The target is the DUF3830 domain-containing protein from Actinomycetes.

Target sequence: MIESSSRAEIRALWDSAWPAPVDRETAENATVLTLTILDTEFEIRLLAGPAPQTCAAVLQELPVTGYLVHAAWSGDVVRGLGPVDLGEVDATENATACCAPGDVVFSPEHRELSIIYGDNDMRMPTGPVFASVFGRIERKVGVLQQIGRDIRVFGTVPFTISR

Starting binder, a 92-residue minibinder: MSREERIRNVRIFNHGLDEYIKNIAHNLRTGHYEVARLFIQDLIRYAKKYENGDLLIEFAEKAEEKLEKGELTEEILMEYRRELKKKADERI

Structure prediction before any mutation:
Amino acid sequence: MIESSSRAEIRALWDSAWPAPVDRETAENATVLTLTILDTEFEIRLLAGPAPQTCAAVLQELPVTGYLVHAAWSGDVVRGLGPVDLGEVDATENATACCAPGDVVFSPEHRELSIIYGDNDMRMPTGPVFASVFGRIERKVGVLQQIGRDIRVFGTVPFTISR
Amino acid sequence: MSREERIRNVRIFNHGLDEYIKNIAHNLRTGHYEVARLFIQDLIRYAKKYENGDLLIEFAEKAEEKLEKGELTEEILMEYRRELKKKADERI
């Protein structure tokens, strides 16, 4: 039997190398925010259980306004440009570098809000970026994908996240 | 740092600079000067994470000064691009 301290060391190595799976289950009573991109609205269902500090910060900063620009490095990702600041959230919550379409994520390290519309590998030139998955867009993902592809080609568009 | 690492860092620098110049120039051409300013500010955030980021900060500061004076043009951006790419190459 491995000693107790040795088991703790093994667990720490495992946890540092193999992060827990992202929880994307939305509660029936989840808070729903409206994401507006130009004239199109989407529902963001908050993942307040898995990402409580991030969700609280988003709620405190509503309405969040800015511009979406296409990510340079991460694949099918659009990100906030300009003053998209979620306050003093420092820790990642429910984090991954491999997001799913419809994920709404925040990187505390880069103070960056991103919306995932397809295949991605969240990264900067220095390596993977682990972003907090704090919200889900589950309806009209095909429309979201078309908007993301249009942003890649035609450039920056305004967005708002509101109650 | 090895020579190969320095080459890779300059390649990353060149790509980042070109992406920001493209977006700034587009917004200058379309008259969206506030969005152009936001790209310049976003570049400072980007630069803090990278080797040779001091050169990106130099670019952003010069571009912001010109933009505030109403003097930033695409031709000026291309002049800055040439100057900074040369400086970055000298670091190899």

The structures and effects described here were computed, not measured; they are likely, but remain unverified.

### Mutant 1: F39V

The first change replaced F39, in the middle of the binder's helix 2, with valine. Predicted binding was much stronger than for the starting design. In that design F39 had packed against two nonpolar target residues, V69 and L81. V39 kept the contact with L81 but gave up V69, so the gain did not come from more contact at the position itself. New contacts appeared on the binder's helix 1 instead: H15 and E19 now packed on the target's A72, and K22 hydrogen-bonded to the backbone of R152. A plausible inference is that a smaller side chain, still hydrophobic, suited this spot better and let the neighboring helix engage more fully. F39V was carried forward as the incumbent.

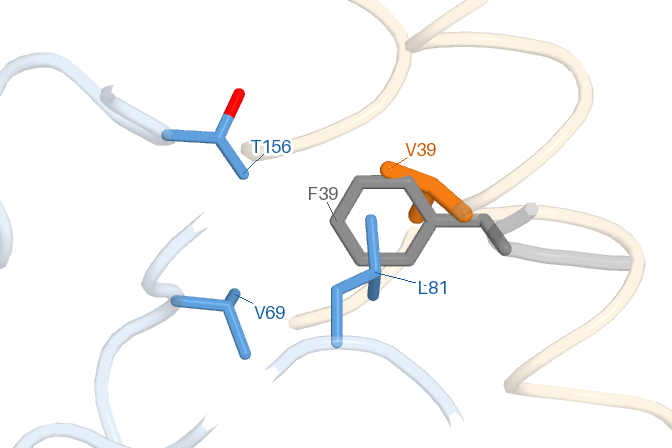
Close-up of F39V, with the old side chain in gray, the new one in orange and target residues V69, L81 and T156 in blue. In every panel, a dashed line is a polar contact in that particular model; some don't hold up in repeat predictions, and the text doesn't count them.

### Mutant 2: H26Y

Next, H26 on the binder's helix 1 became tyrosine, a change predicted to be beneficial against the F39V incumbent. H26 had lain against F154 and G155 of the target and had also hydrogen-bonded to the backbone of F154. Y26 lost that hydrogen bond but still packed on both residues. Elsewhere, the binder's Y46 gained a contact with the target's H110. The likely reason is that tyrosine's larger aromatic ring offered more surface to F154, itself aromatic, which would have outweighed the lost hydrogen bond. H26Y joined F39V in the new incumbent.

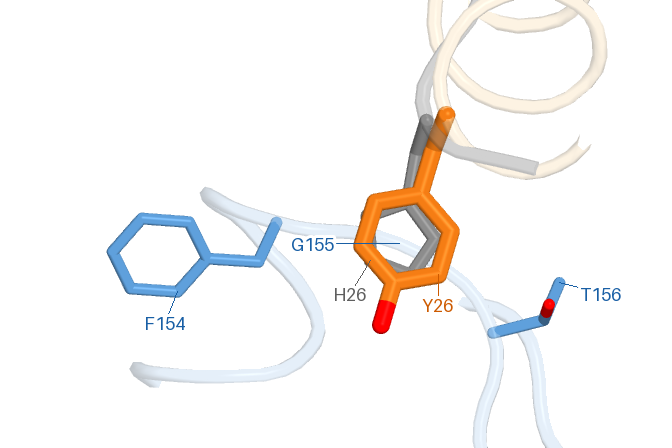
Close-up of H26Y, showing the old and new side chains with target residues F154, G155 and T156.

### Mutant 3: Y26N

The same position was changed again, this time from tyrosine to asparagine. The result was much weaker predicted binding, and Y26 stayed in the incumbent. On contacts alone this was not obvious: N26 still touched F154 and G155, and it gained a hydrogen bond to the backbone of the target's V153. The binder's E19 also formed a salt bridge with R152, although K22 now sat near that same arginine, placing two positive charges close together. The inference is that the small, polar asparagine could not replace the aromatic surface that tyrosine had laid against F154, and that one hydrogen bond did not make up for it.

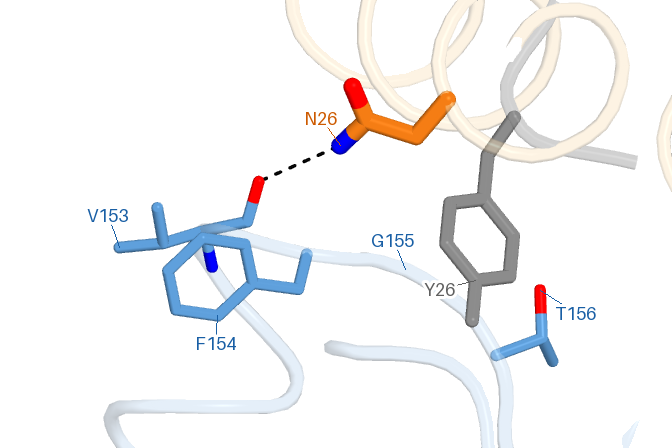
Close-up of Y26N, showing the old and new side chains with target residues V153, F154, G155 and T156.

### Mutant 4: I12R

I12, near the start of the binder's helix 1, was replaced by arginine. This was predicted to be strongly deleterious, so the incumbent was unchanged. I12 had packed on W73 and P125, two nonpolar residues in the target's loops. R12 kept only P125 and came close to the target's R123, which carries the same positive charge. Contacts were also lost farther away, where N23 no longer touched V69 and K49 no longer paired with E109 or packed on M124. A charged side chain in place of a greasy one, with a like charge nearby, probably accounts for much of the loss.

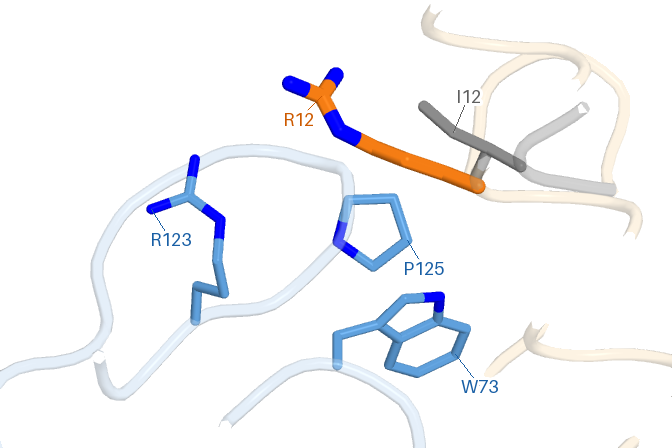
Close-up of I12R, showing the old and new side chains with target residues W73, R123 and P125.

### Mutant 5: L38F

With phenylalanine in place of L38, on the binder's helix 2, predicted binding was weaker than the incumbent's, and leucine was retained. L38 had packed on the target's Y67. F38 did the same and reached L81 as well, so the position itself gained contact. The only listed loss was N23's contact with V69. The contacts therefore do not really explain the decline; the extra bulk of phenylalanine may have fitted less well, but that is only a guess.

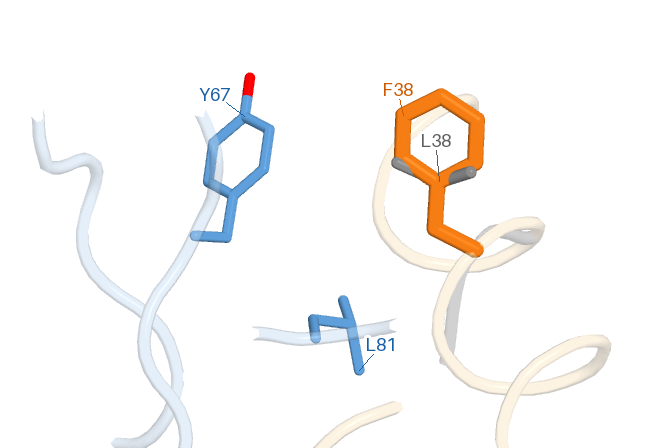
Close-up of L38F, showing the old and new side chains with target residues Y67 and L81.

### Mutant 6: N23F

N23, on the binder's helix 1, was changed to phenylalanine. The change was predicted to be deleterious, and the incumbent stood. Both side chains packed on the target's V69, and no other contact changed. On paper, a large hydrophobic ring should suit a valine at least as well as a polar asparagine does, yet the prediction went the other way. Nothing in the contacts says why, though the much greater size of phenylalanine is one possible cause.

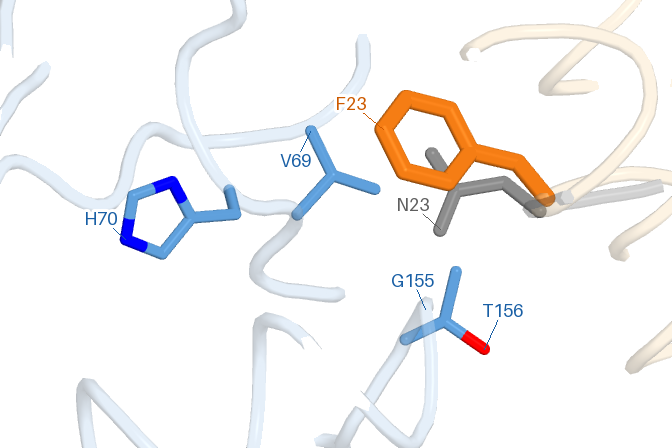
Close-up of N23F, showing the old and new side chains with target residues V69, H70, G155 and T156.

### Mutant 7: Y46K

Lysine replaced Y46 on the binder's helix 2, and predicted binding was weaker than the incumbent's. Y46 had packed on H110 and M124 and hydrogen-bonded to E112, all on the target. K46 exchanged that hydrogen bond for a salt bridge with E112 and still touched M124, but it lost H110 and sat close to the positively charged R79. H15 also lost its contact with W73, and K49 its contacts with M124 and T126. The new ion pair apparently did not compensate for the missing aromatic surface and the nearby like charge. Y46 was kept.

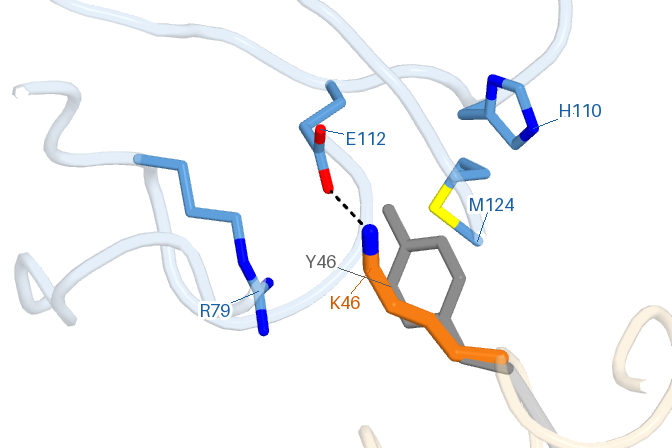
Close-up of Y46K, showing the old and new side chains with target residues R79, H110, E112 and M124.

### Mutant 8: D42Y

D42 lies on the binder's helix 2, and here it became tyrosine. Predicted binding was much weaker, and the incumbent was not replaced. D42 had made a salt bridge with the target's R79, packed on L81 and hydrogen-bonded to the backbone of G82. For Y42 the model could not settle on a trustworthy placement of the binder, so there are no new contacts to compare. Tyrosine carries no negative charge to pair with R79, which probably contributed to the loss.

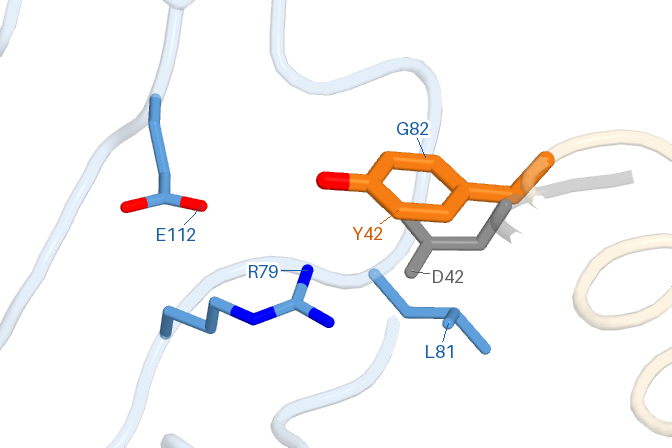
Close-up of D42Y, with the variant laid onto the earlier design's pose and target residues R79, L81, G82 and E112 shown.

### Mutant 9: E19R

At E19, on the binder's helix 1, a negative side chain gave way to a positive one, arginine. Against the incumbent this was predicted to be strongly deleterious. Both side chains packed on the target's A72, but R19 also came close to R152, another arginine. H15 lost W73, N23 lost V69 and K49 lost T126. Repulsion between like charges is the simplest inference, since contact with A72 survived. E19 remained in place.

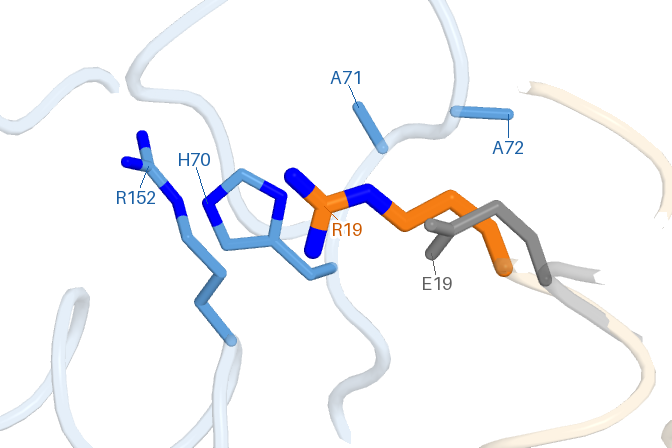
Close-up of E19R, showing the old and new side chains with target residues H70, A71, A72 and R152.

### Mutant 10: R45I

Isoleucine in place of R45, on the binder's helix 2, was predicted to be roughly neutral, and the incumbent was kept. R45 had hydrogen-bonded to the backbone of the target's H110 while sitting uncomfortably near R79, a like charge. I45 removed both features and packed on P83 instead. Three contacts elsewhere disappeared: N23 with V69, Y46 with H110, and K49 with E109. Relief from the like charge and new nonpolar contact may have roughly balanced the lost interactions.

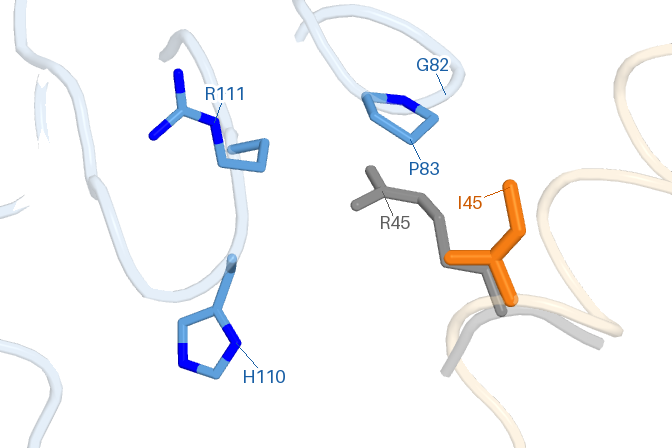
Close-up of R45I, showing the old and new side chains with target residues G82, P83, H110 and R111.

### Mutant 11: D42L

D42 was changed again, now to leucine. Much weaker binding was predicted, and aspartate was retained. The incumbent's D42 still had its salt bridge with R79, its packing on L81 and its hydrogen bond to the backbone of G82. Once more the model gave no reliable placement, so L42's contacts are unknown. Leucine might have been expected to suit L81, but it can neither pair with R79 nor hydrogen-bond to G82, and that is the probable reason for the loss.

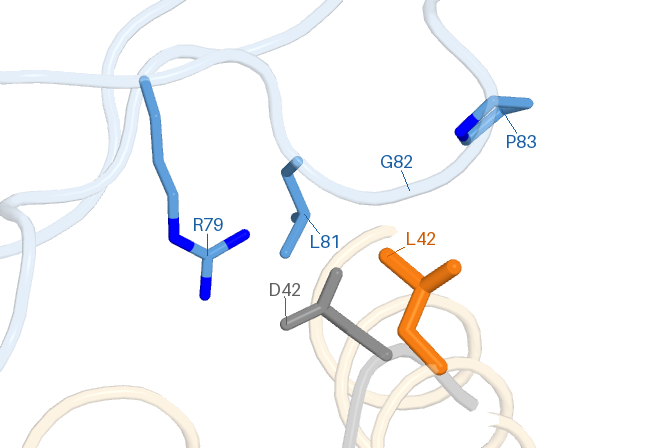
Close-up of D42L, with the variant laid onto the earlier design's pose and target residues R79, L81, G82 and P83 shown.

### Mutant 12: D42E

Glutamate, which has the same negative charge as aspartate but is longer, was placed at position 42. This too was predicted to be strongly deleterious compared with the incumbent, and the modelled placement was again unreliable. What happened to the contacts with R79, L81 and G82 therefore cannot be read from the structure. Because the charge was conserved, the result suggests that charge alone was not enough and that the shorter length of D42 also mattered.

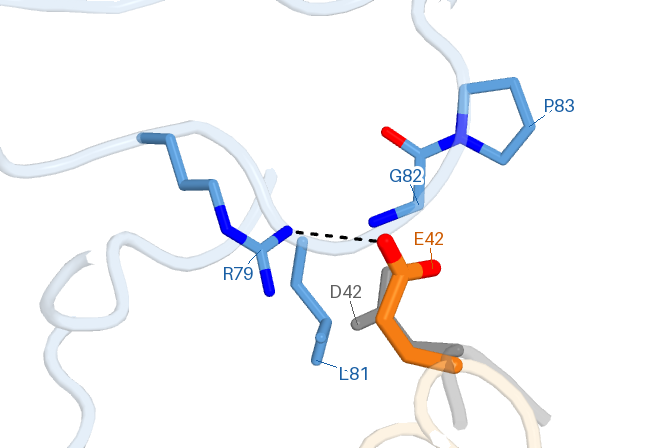
Close-up of D42E, showing the old and new side chains with target residues R79, L81, G82 and P83.

### Mutant 13: D42G

Glycine at position 42 removed the side chain altogether. Predicted binding was again far weaker than the incumbent's, with no dependable placement of the binder. Without a side chain, G42 had nothing with which to pair with R79, cover L81 or hydrogen-bond to the backbone of G82. Losing these interactions is the likely explanation, and D42 stayed.

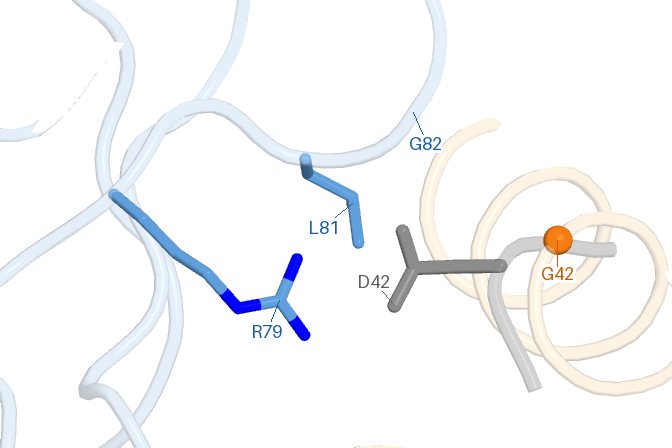
Close-up of D42G, with the variant laid onto the earlier design's pose and target residues R79, L81 and G82 shown.

### Mutant 14: G16K

G16, on the binder's helix 1, was replaced by lysine, and the prediction was much weaker binding than the incumbent's. Neither residue had more than marginal contact with the target's W73. The differences lay nearby: H15 lost its hydrogen bond to the backbone of A72, E19 its packing on A72, and N23 its contact with V69. A long, charged side chain where there had been none probably disturbed these neighbors. Glycine was kept.

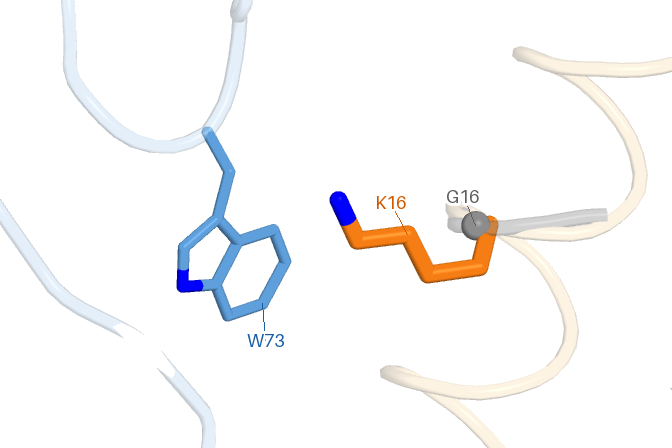
Close-up of G16K, showing the site of the change with target residue W73.

### Mutant 15: K49Y

The change of K49 to tyrosine, near the end of the binder's helix 2, was predicted to be strongly beneficial. K49 had made a salt bridge with the target's E109 and packed on M124 and T126. Y49 gave up the salt bridge, kept both packing contacts and added H110. The likely inference is that broad aromatic contact suited this patch better than a single ion pair. K49Y joined F39V and H26Y in the incumbent.

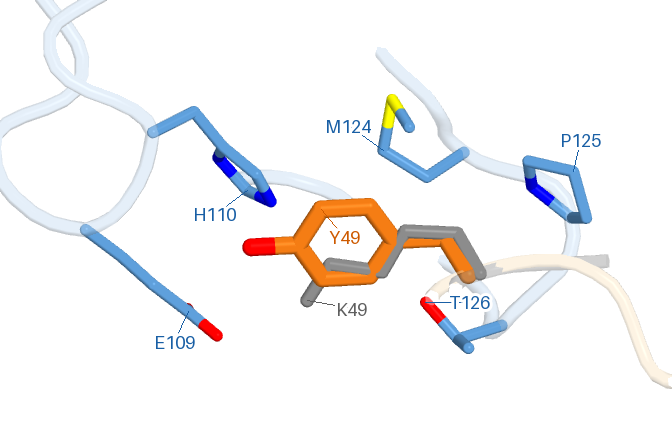
Close-up of K49Y, showing the old and new side chains with target residues E109, H110, M124, P125 and T126.

### Mutant 16: E19D

E19 was shortened to aspartate, a change predicted to be about neutral, and the incumbent was kept. Both side chains packed on the target's A72, and both are negatively charged. The loss of a little length seems to have mattered little here.

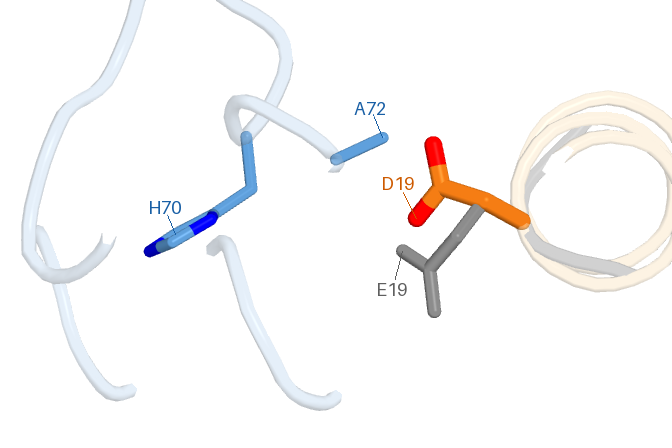
Close-up of E19D, showing the old and new side chains with target residues H70 and A72.

### What this target wants from a binder

The best design combined F39V, H26Y and K49Y, and its predicted binding was much stronger than that of the starting design.

Final binder: MSREERIRNVRIFNHGLDEYIKNIAYNLRTGHYEVARLVIQDLIRYAKYYENGDLLIEFAEKAEEKLEKGELTEEILMEYRRELKKKADERI

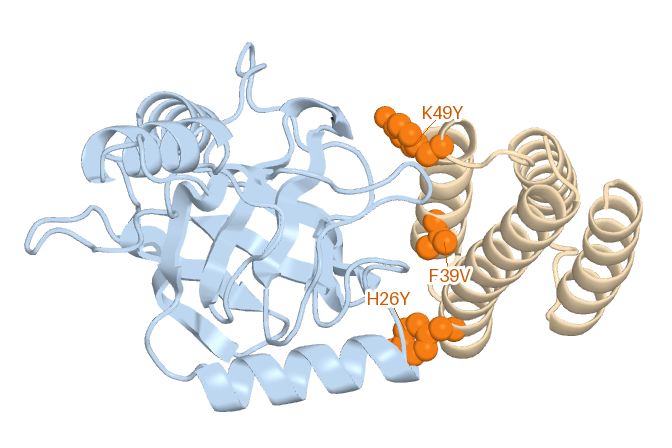
The whole final complex, with the target in pale blue, the binder in pale orange and the side chains that differ from the start as orange spheres.

The predictions put most weight on D42. It faced R79, L81 and G82 of the target, and tyrosine, leucine, glutamate and glycine were all strongly disfavored there. They favor a short, negatively charged side chain at this position; a negative charge on a longer one was not enough.

Aromatic side chains were favored at three places: Y26 against F154 and G155, Y46 against H110 and M124, and Y49 against H110, M124 and T126. At each of them, a polar or charged alternative was predicted to be worse, even when it offered a new hydrogen bond or salt bridge.

More bulk was not a general remedy. Valine was favored over phenylalanine at position 39, beside L81, and leucine over phenylalanine at 38, beside Y67. Asparagine was likewise favored over phenylalanine at 23, beside V69, although the contacts do not explain the results at 38 and 23. I12 should stay hydrophobic against W73 and P125, and G16 is best left without a long, charged side chain.

Charge needs care, because the target presents arginines at R79, R123 and R152. Added positive charge near them accompanied weaker predicted binding at positions 12, 19 and 46. Position 19 tolerated either acidic residue, while position 45 accepted arginine or isoleucine about equally. Other contacts in the final model, such as those of Y20 with R79, N27 with T156 and Y50 with W73, were never varied, so their importance remains open.